Biochemist: The target is 4a-hydroxytetrahydrobiopterin dehydratase, with this sequence: MELSDERCVPCRDGAPTLTSEDLETLLPNLDGWQVVDHHHFHKLWSFPDFQSALDWINRAGAVCEEAGHHADFSLGWGRAEAVIYTHKVDGLTRADAVLAAKLDAIGATPATSNGDYAAASPGSGSESEALSSMV

The starting minibinder is: MIEMFPNENGYTIVIRIYDPEDDDYLTIRIDFPPGYMKPEKGEKIAKKIYENLKELQEKRKKRKQ

The predicted pose of the binder on its target:
């Protein structure tokens, strides 16, 4: 079972946050997310223009609402950023890692040569083949 | 909730959607570049995003009822 297939479990006040060991286990399942101050996940996506970023944010927002877990997004011309943490514990929970993996799945393609889609390479001129499948 | 903030380099729209089950907000900040589109059009785009996401949230809630 992939991490992106898990359900985001609602967090209670005082729930334990992820340990460094937890993060070491979880991060290999994530694509390009940074852990900042042991407090939140951060990722940057690049796009060829503003409309592409708008199209992506509609999908990303839908992923969050379907999962019942949420992130802080920022987008502008050719870029989107996400910050994920669980406000109730002011830090990282497993649900945050699950959501990060679900967001990664938006950009996956079944025929990715060299493994690149727009979110993987800031400023790249390459465009991914169709983003038709999410695993 | 949608808020717009004009500035020298364009305008910013912030969308916030509260989810009582998660007790948290989905927040989307959009920095519209200068001259790309009029603020009225940007607001319409933001309202469509908001309404779509609110609809998805309500569908999820109904599946749990």
């Amino acid at each position: 079972m992939e991490l992106s297939d898990e359900r985001c479990v609602p967090c209670r006040d005082g729930a334990p946050t992820l340990t460094s060991e937890d993060l070491e286990t979880l991060l290999p399942n994530l694509d390009g997310w940074q852990v900042v101050d042991h407090h939140h996940f951060h990722k940057l996506w690049s796009f060829p223009d503003f409309q592409s970023a708008l199209d992506w944010i509609n999908r990303a927002g839908a992923v969050c609402e379907e999962a019942g877990h949420h992130a802080d997004f920022s987008l502008g011309w050719g870029r989107a950023e996400a910050v994920i943490y669980t406000h109730k514990v002011d830090g990282l929970t497993r649900a945050d890692a699950v959501l990060a993996a679900k967001l990664d799945a938006i950009g996956a393609t079944p025929a990715t040569s060299n493994g690149d889609y727009a979110a993987a390479s800031p400023g790249s001129g390459s465009e991914s083949e169709a983003l038709s499948s999410m695993v | 909730m949608i808020e717009m903030f004009p500035n020298e380099n364009g305008y910013t729209i912030v969308i916030r959607i509260y989810d009582p089950e998660d007790d948290d907000y989905l927040t989307i900040r959009i920095d519209f570049p200068p001259g790309y589109m009029k603020p009225e059009k940007g607001e319409k785009i933001a309202k469509k995003i908001y309404e779509n996401l609110k609809e998805l949230q309500e569908k999820r809630k109904k599946r749990k009822q």

Structural biologist: Every structure and binding effect here is computed, not measured.

Biochemist: Binder D24, on the third strand, hydrogen-bonds to target H87. Does D24E make the binder less effective?

Structural biologist: No, it is predicted to be equally effective, so the starting design remains the current lead. Glutamate keeps the charge and the H87 contact, and an added bond to that residue's backbone brings no evident gain.

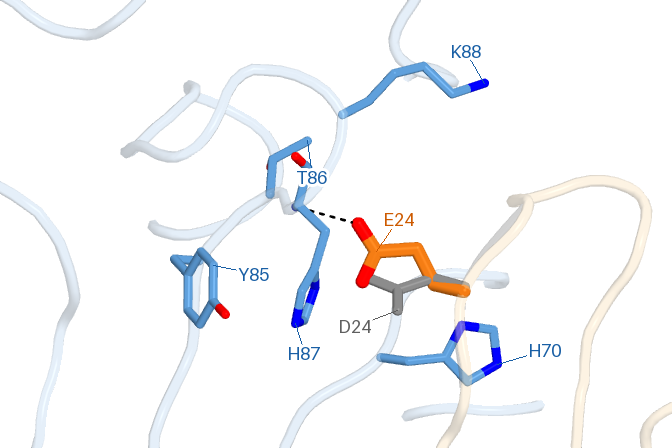
D24E near target H70, H87 and K88, with the old side chain gray, the new one orange and target residues blue. These views use one predicted model apiece and draw its polar contacts as dashes; the discussion ignores those that don't recur across predictions.

Biochemist: Binder R29 touches target S74, while on the binder's helix L53 meets target G61 and Q57 hydrogen-bonds to target E65. How would a candidate with R29W, L53H and Q57K fare?

Structural biologist: Likely on par with the current lead, which stays. W29 keeps the backbone bonds to target F73 and L75. H53 still reaches G61 and bonds to E65, and K57 forms a salt bridge with E65. Lost contacts with target H70 may offset these additions.

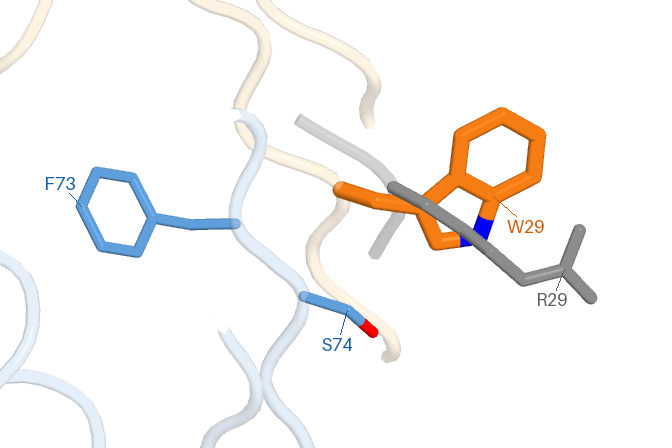
R29W beside target F73 and S74.

Biochemist: The binder's loop residue D22 lies against target G68 and hydrogen-bonds to H69 and H70. Does D22Q leave affinity intact?

Structural biologist: Yes, predicted affinity is intact, though the substitution isn't kept. Glutamine touches only H70, suggesting that the aspartate's hydrogen bonds are dispensable.

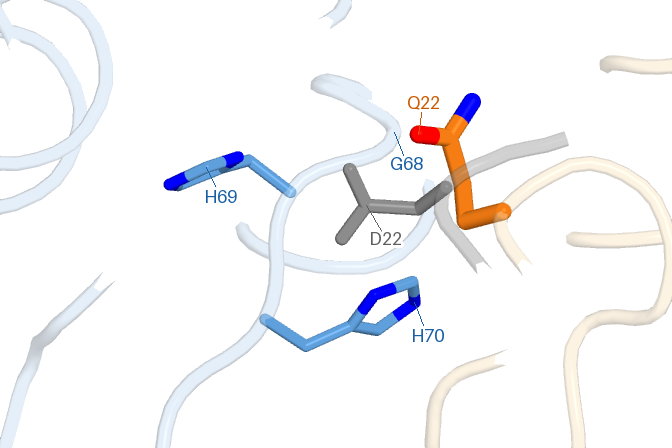
D22Q beside target G68, H69 and H70.

Biochemist: Binder I30 nestles among target F50, L54 and L75. Binder E21 only grazes target P10, as binder I49 does target L54, I57 and N58. Is E21R with I30Q and I49N a downgrade?

Structural biologist: Yes, a predicted downgrade. Q30 retains only L75, while R21 and N49 gain nothing. A polar amide probably suits that hydrophobic patch poorly, although its effect isn't isolated.

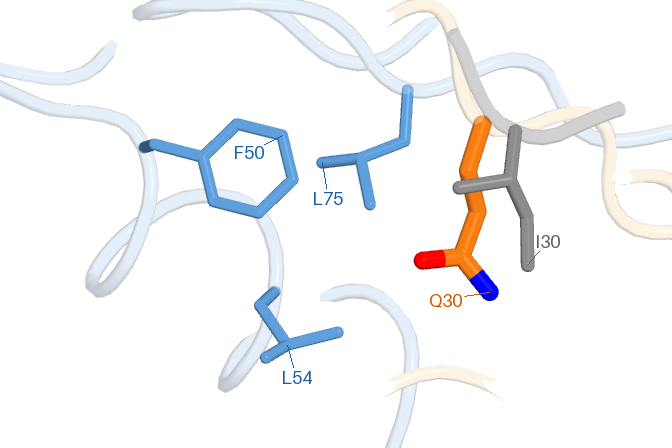
I30Q among target F50, L54 and L75.

Biochemist: Binder L53 rests on target G61. Does L53V make the binder less effective?

Structural biologist: Yes, less effective in the prediction. Valine touches target E65 instead. Glycine leaves a hollow on the target helix that leucine and histidine both reach, and valine may be too short for it.

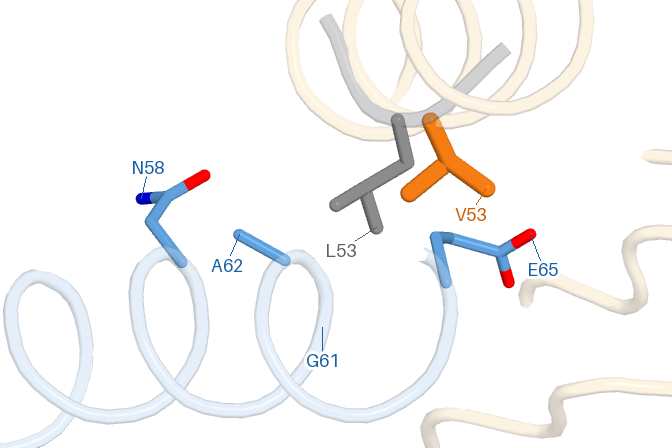
L53V near target N58, G61, A62 and E65.

Biochemist: Binder D22 contacts target G68 through H70, binder Y36 meets target F50 and W77, and binder L56 touches target A62. How would D22E, Y36Q and L56I fare together?

Structural biologist: Likely level with the current lead, so none is retained. E22 keeps only H70 and Q36 loses its contacts, but I56 adds target E65 and E66, and binder M37 picks up F50. The gains and losses may cancel.

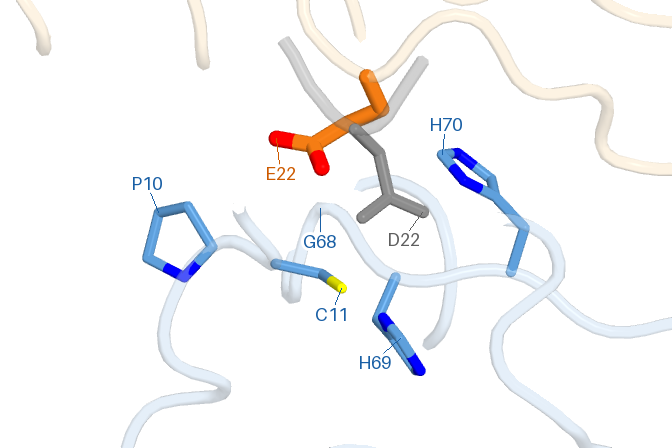
D22E near target P10, G68, H69 and H70.

Biochemist: Binder R29 pairs with the backbone of target F73 and L75 and leans on S74. Does R29S preserve affinity?

Structural biologist: Yes, computed affinity holds, and the current lead stands. Serine loses S74 but keeps the backbone pairing, which seems to matter more.

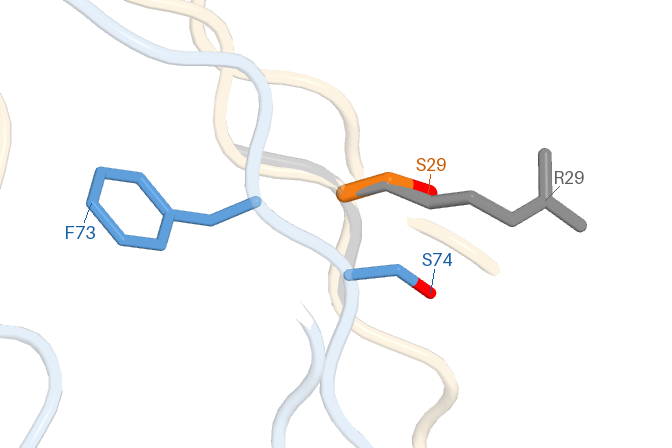
R29S beside target F73 and S74.

Biochemist: Should R29T, replacing that same arginine over target S74, count as a downgrade?

Structural biologist: No, it is predicted to be a lateral move and isn't adopted. Threonine also gives up S74 while maintaining the pairing, so a long side chain appears optional.

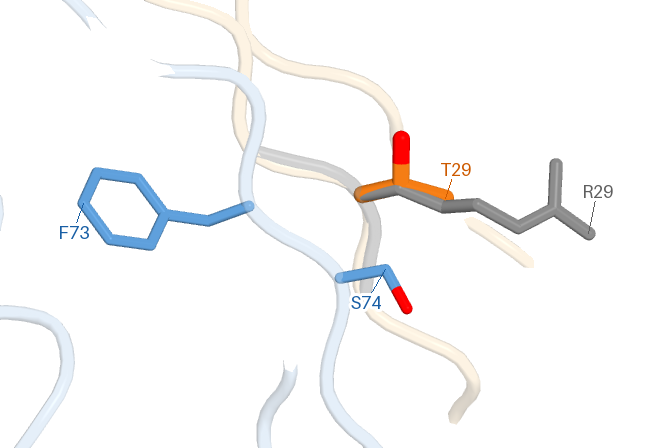
R29T beside target F73 and S74.

Biochemist: Binder D22 bonds to target H69 and H70, binder D24 bonds to target H87, and binder I49 skims target L54, I57 and N58. Do D22N, D24E and I49T render the binder less effective?

Structural biologist: No, it is predicted to be more effective, and this candidate becomes the current lead. T49 hydrogen-bonds to target N58. N22 bonds to the backbone of target G68 and, through its own backbone, to target K88. E24 shifts to H70, which also gains a bond from binder D19. Since D24E alone was neutral, the other substitutions or the combination probably account for the gain.

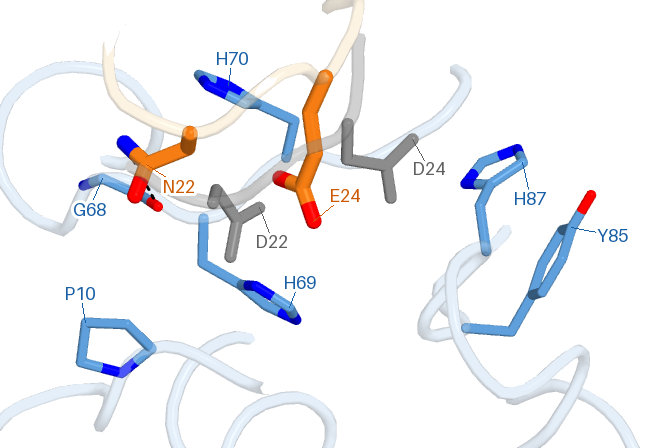
D22N and D24E near target G68, H69, H70 and H87.

Biochemist: Binder K38 sits in a loop with no lasting hold on the target. How would K38S fare?

Structural biologist: Likely on par with the current lead, so lysine stays. Serine doesn't engage the target either.

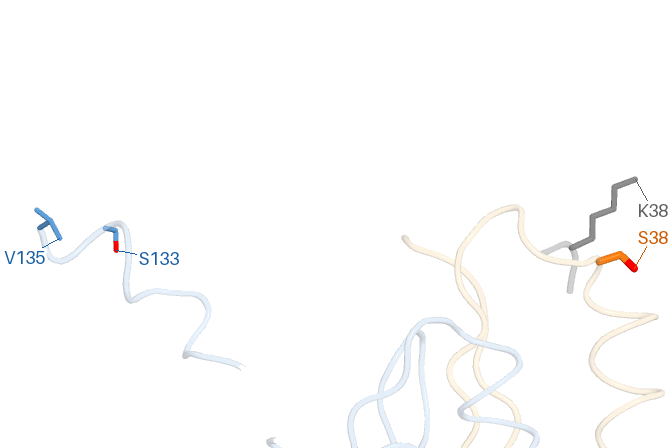
K38S with target S133 and V135.

Biochemist: Binder I17, on the second strand, just brushes target E65. Does I17L leave affinity intact?

Structural biologist: Yes, modelled affinity is intact, and isoleucine is retained. Leucine is equally peripheral. Binder T27 loses its contacts with target A71 and D72, apparently at little cost.

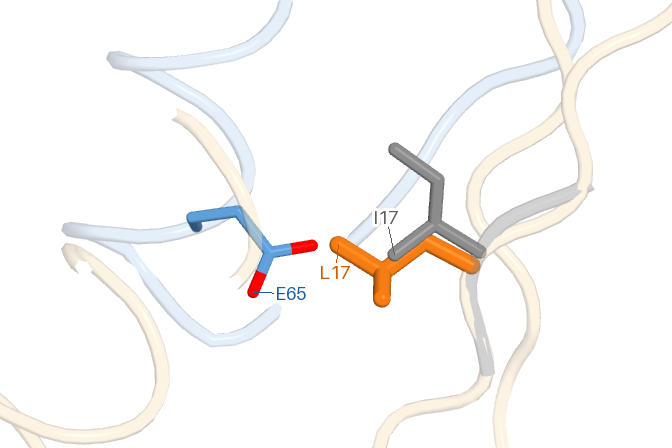
I17L near target E65.

Biochemist: Binder D19 bonds to target H70 and sits close to the like charge of target E65. Is D19Y a downgrade?

Structural biologist: Yes, the prediction is a downgrade. Tyrosine removes the repulsion and bonds to E65, but it touches H70 without hydrogen-bonding to it. That lost bond, or the ring's bulk, may outweigh the relief.

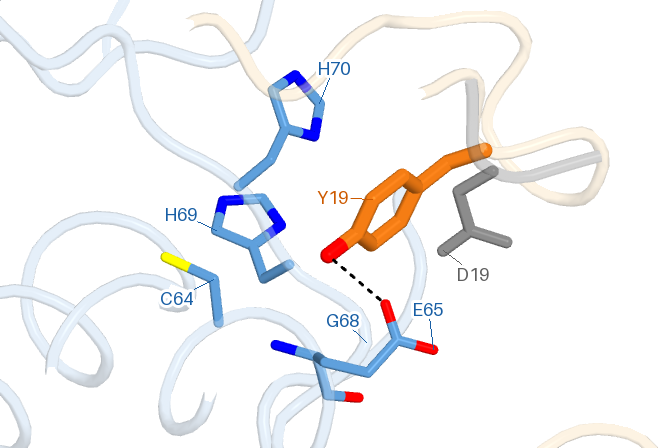
D19Y near target C64, E65 and H70.

Biochemist: Binder R29 lies over target S74, while E55 and K59 on the binder's helix have no stable target partners. Do R29Y, E55K and K59E make binding less effective?

Structural biologist: No, predicted binding is more effective, and all three enter the current lead. Y29 keeps S74 and the backbone pairing, K55 and E59 stay off the target, and binder T27 loses target A71 and D72. The contacts don't explain the gain, though tyrosine's preference for strands might contribute.

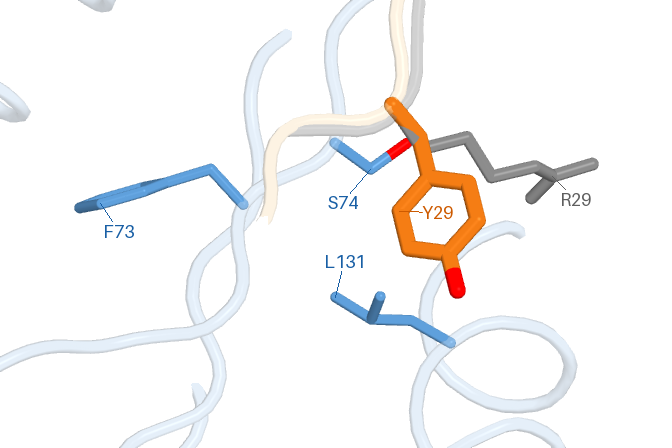
R29Y near target F73, S74 and L131.

Biochemist: E43, also on the binder's helix, makes no persistent target contact. Were the binder to carry E43L, how would it fare?

Structural biologist: Likely the same as the current lead, which is unchanged. Leucine finds no target surface to cover.

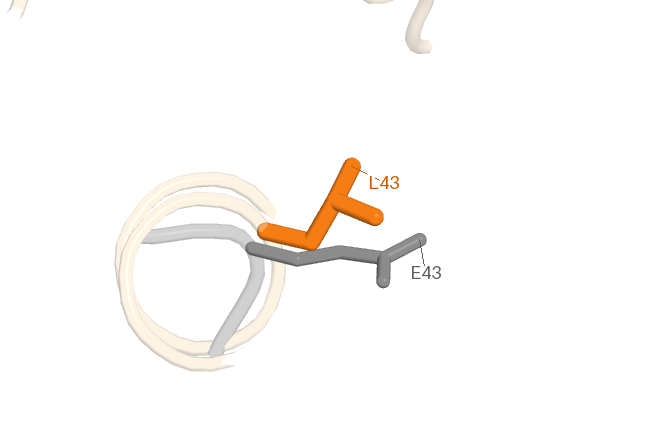
E43L, with no target residue close enough to draw.

Biochemist: Binder P34 is a loop residue without a regular target partner. Does P34K leave affinity unchanged?

Structural biologist: No, predicted affinity actually increases, and the substitution is carried forward. Lysine has no regular partner either, so contacts offer no explanation. A change in loop flexibility or charge is one possibility.

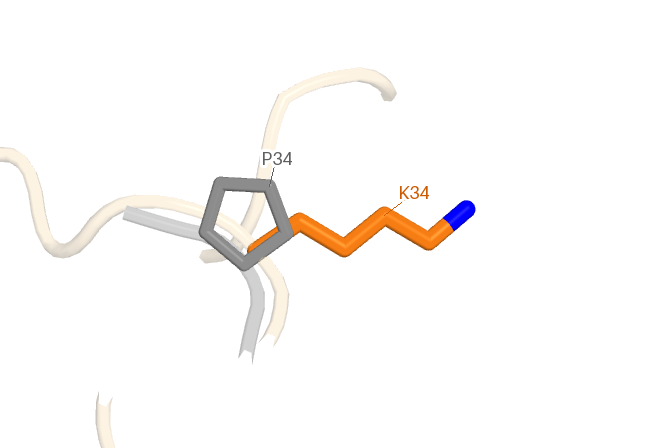
P34K, with no target residue near enough to show.

Biochemist: Binder D31 pairs with the backbone of target L75. Binder P33 and Y36 both touch target W77, and Y36 also meets target F50. Is D31M with P33W and Y36I a downgrade?

Structural biologist: Yes, a large predicted downgrade. M31 keeps the pairing and adds target E127 and A130. W33 meets target P122, G123, S126 and E127, and I36 also turns to P122. Neither now covers W77, which may be costly, since the tolerated candidate with Y36Q left P33 in place. No single substitution can be blamed, though.

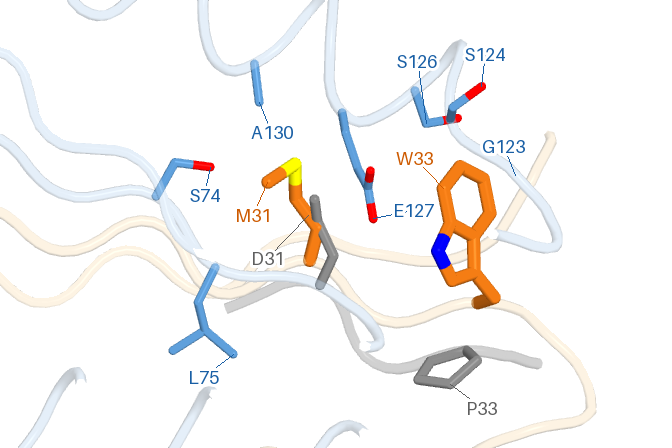
D31M and P33W near target L75, G123, S126, E127 and A130.

Biochemist: Along the binder's strand, I28 touches target I57 and F73, Y29 now reaches target A130 and M134 as well as S74, and I30 meets target F50 and L75. Do I28F, Y29N and I30Y make the binder less effective?

Structural biologist: Yes, far less effective by prediction. F28 adds target G61, N29 keeps only its backbone bonds, and Y30 trades F50 for target L54 and I57. Contacts with target H69 and K88 disappear too. Two larger rings may crowd the hydrophobic face, although losing Y29's packing could also matter.

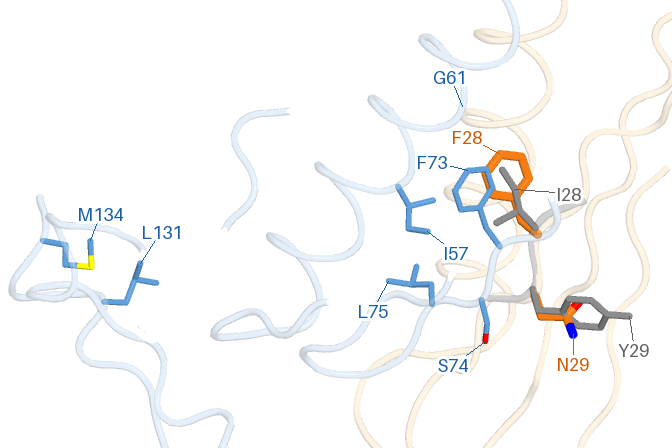
Y29N and I28F near target I57, G61, F73, S74 and M134.

Biochemist: Binder N22 bonds to target G68, binder Y29 covers target S74, A130 and M134, and binder Y36 rests against target F50 and W77. How would N22D, Y29R and Y36F fare?

Structural biologist: Likely far worse than the current lead. F36 keeps both partners, but R29 loses A130 and M134. D22 bonds to target H70 while binder D19 loses its bond there, and binder E24 swings from target H69 to H87. The two reversions are plausible causes, but neither is isolated.

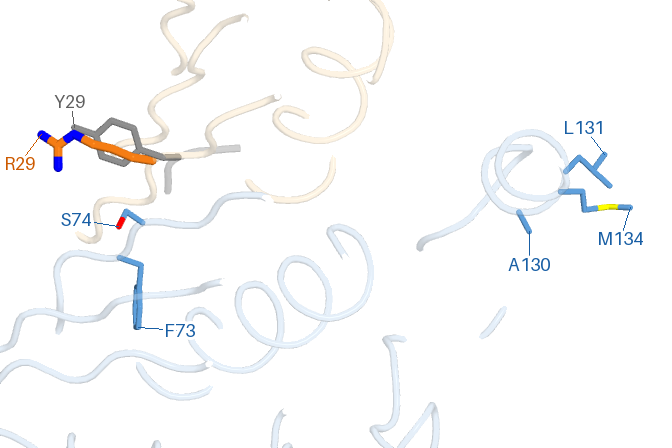
Y29R near target S74, A130, L131 and M134.

Biochemist: Binder E24 bonds to target H69 and H70, binder P33 touches target W77, and binder L53 lies on target G61 and A62. Does affinity survive E24Y, P33I and L53S?

Structural biologist: No, predicted affinity drops sharply. This candidate cannot be placed reliably on the target, so its contacts are unknown. Serine may be too short at position 53, as valine seemed to be, but any of the three could contribute.

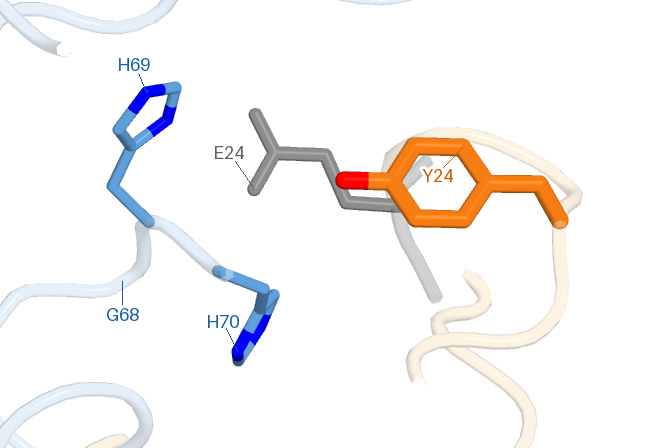
E24Y, with the variant laid onto the earlier design's pose, beside target G68, H69 and H70.

Biochemist: Which design comes out best overall?

Structural biologist: The one carrying D22N, D24E, R29Y, P34K, I49T, E55K and K59E. It is predicted to bind far better than the start, and its interface is modelled with confidence.

Its sequence is: MIEMFPNENGYTIVIRIYDPENDEYLTIYIDFPKGYMKPEKGEKIAKKTYENLKKLQEERKKRKQ

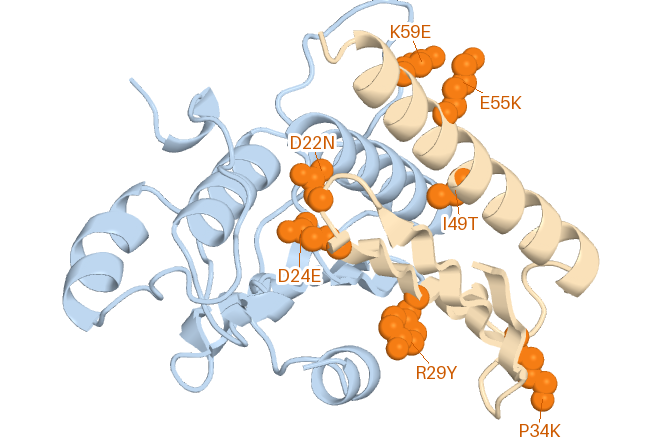
The final complex, with the target pale blue, the binder pale orange and side chains that differ from the start as orange spheres.

Biochemist: What does this target want from a binder?

Structural biologist: The predictions favor a strand that pairs with target F73 and L75 through the backbone of binder positions 27, 29 and 31. The alternating hydrophobic residues, binder L26, I28, I30 and F32, cover target C64, I57, F73, L75 and F50. Position 29 accepts varied side chains in the starting design, but the best design has tyrosine, and both candidates that replace it fare far worse.

On the binder's helix, they favor a side chain at 53 long enough to reach target G61, with T49 bonding to target N58, Q57 and R60 engaging target E65, and R63 pairing with target E66. At one end of the strand, the binder's polar D19, N22 and E24 hold the target loop from G68 to H70. At the other, binder P33 and Y36 cover target W77.

They disfavor tyrosine at binder position 19 and valine at 53. With less certainty, because the substitutions come in groups, they also argue against a polar residue at 30, bulky rings at 28 and 30, and replacing P33 and Y36 together, even when new contacts appear elsewhere.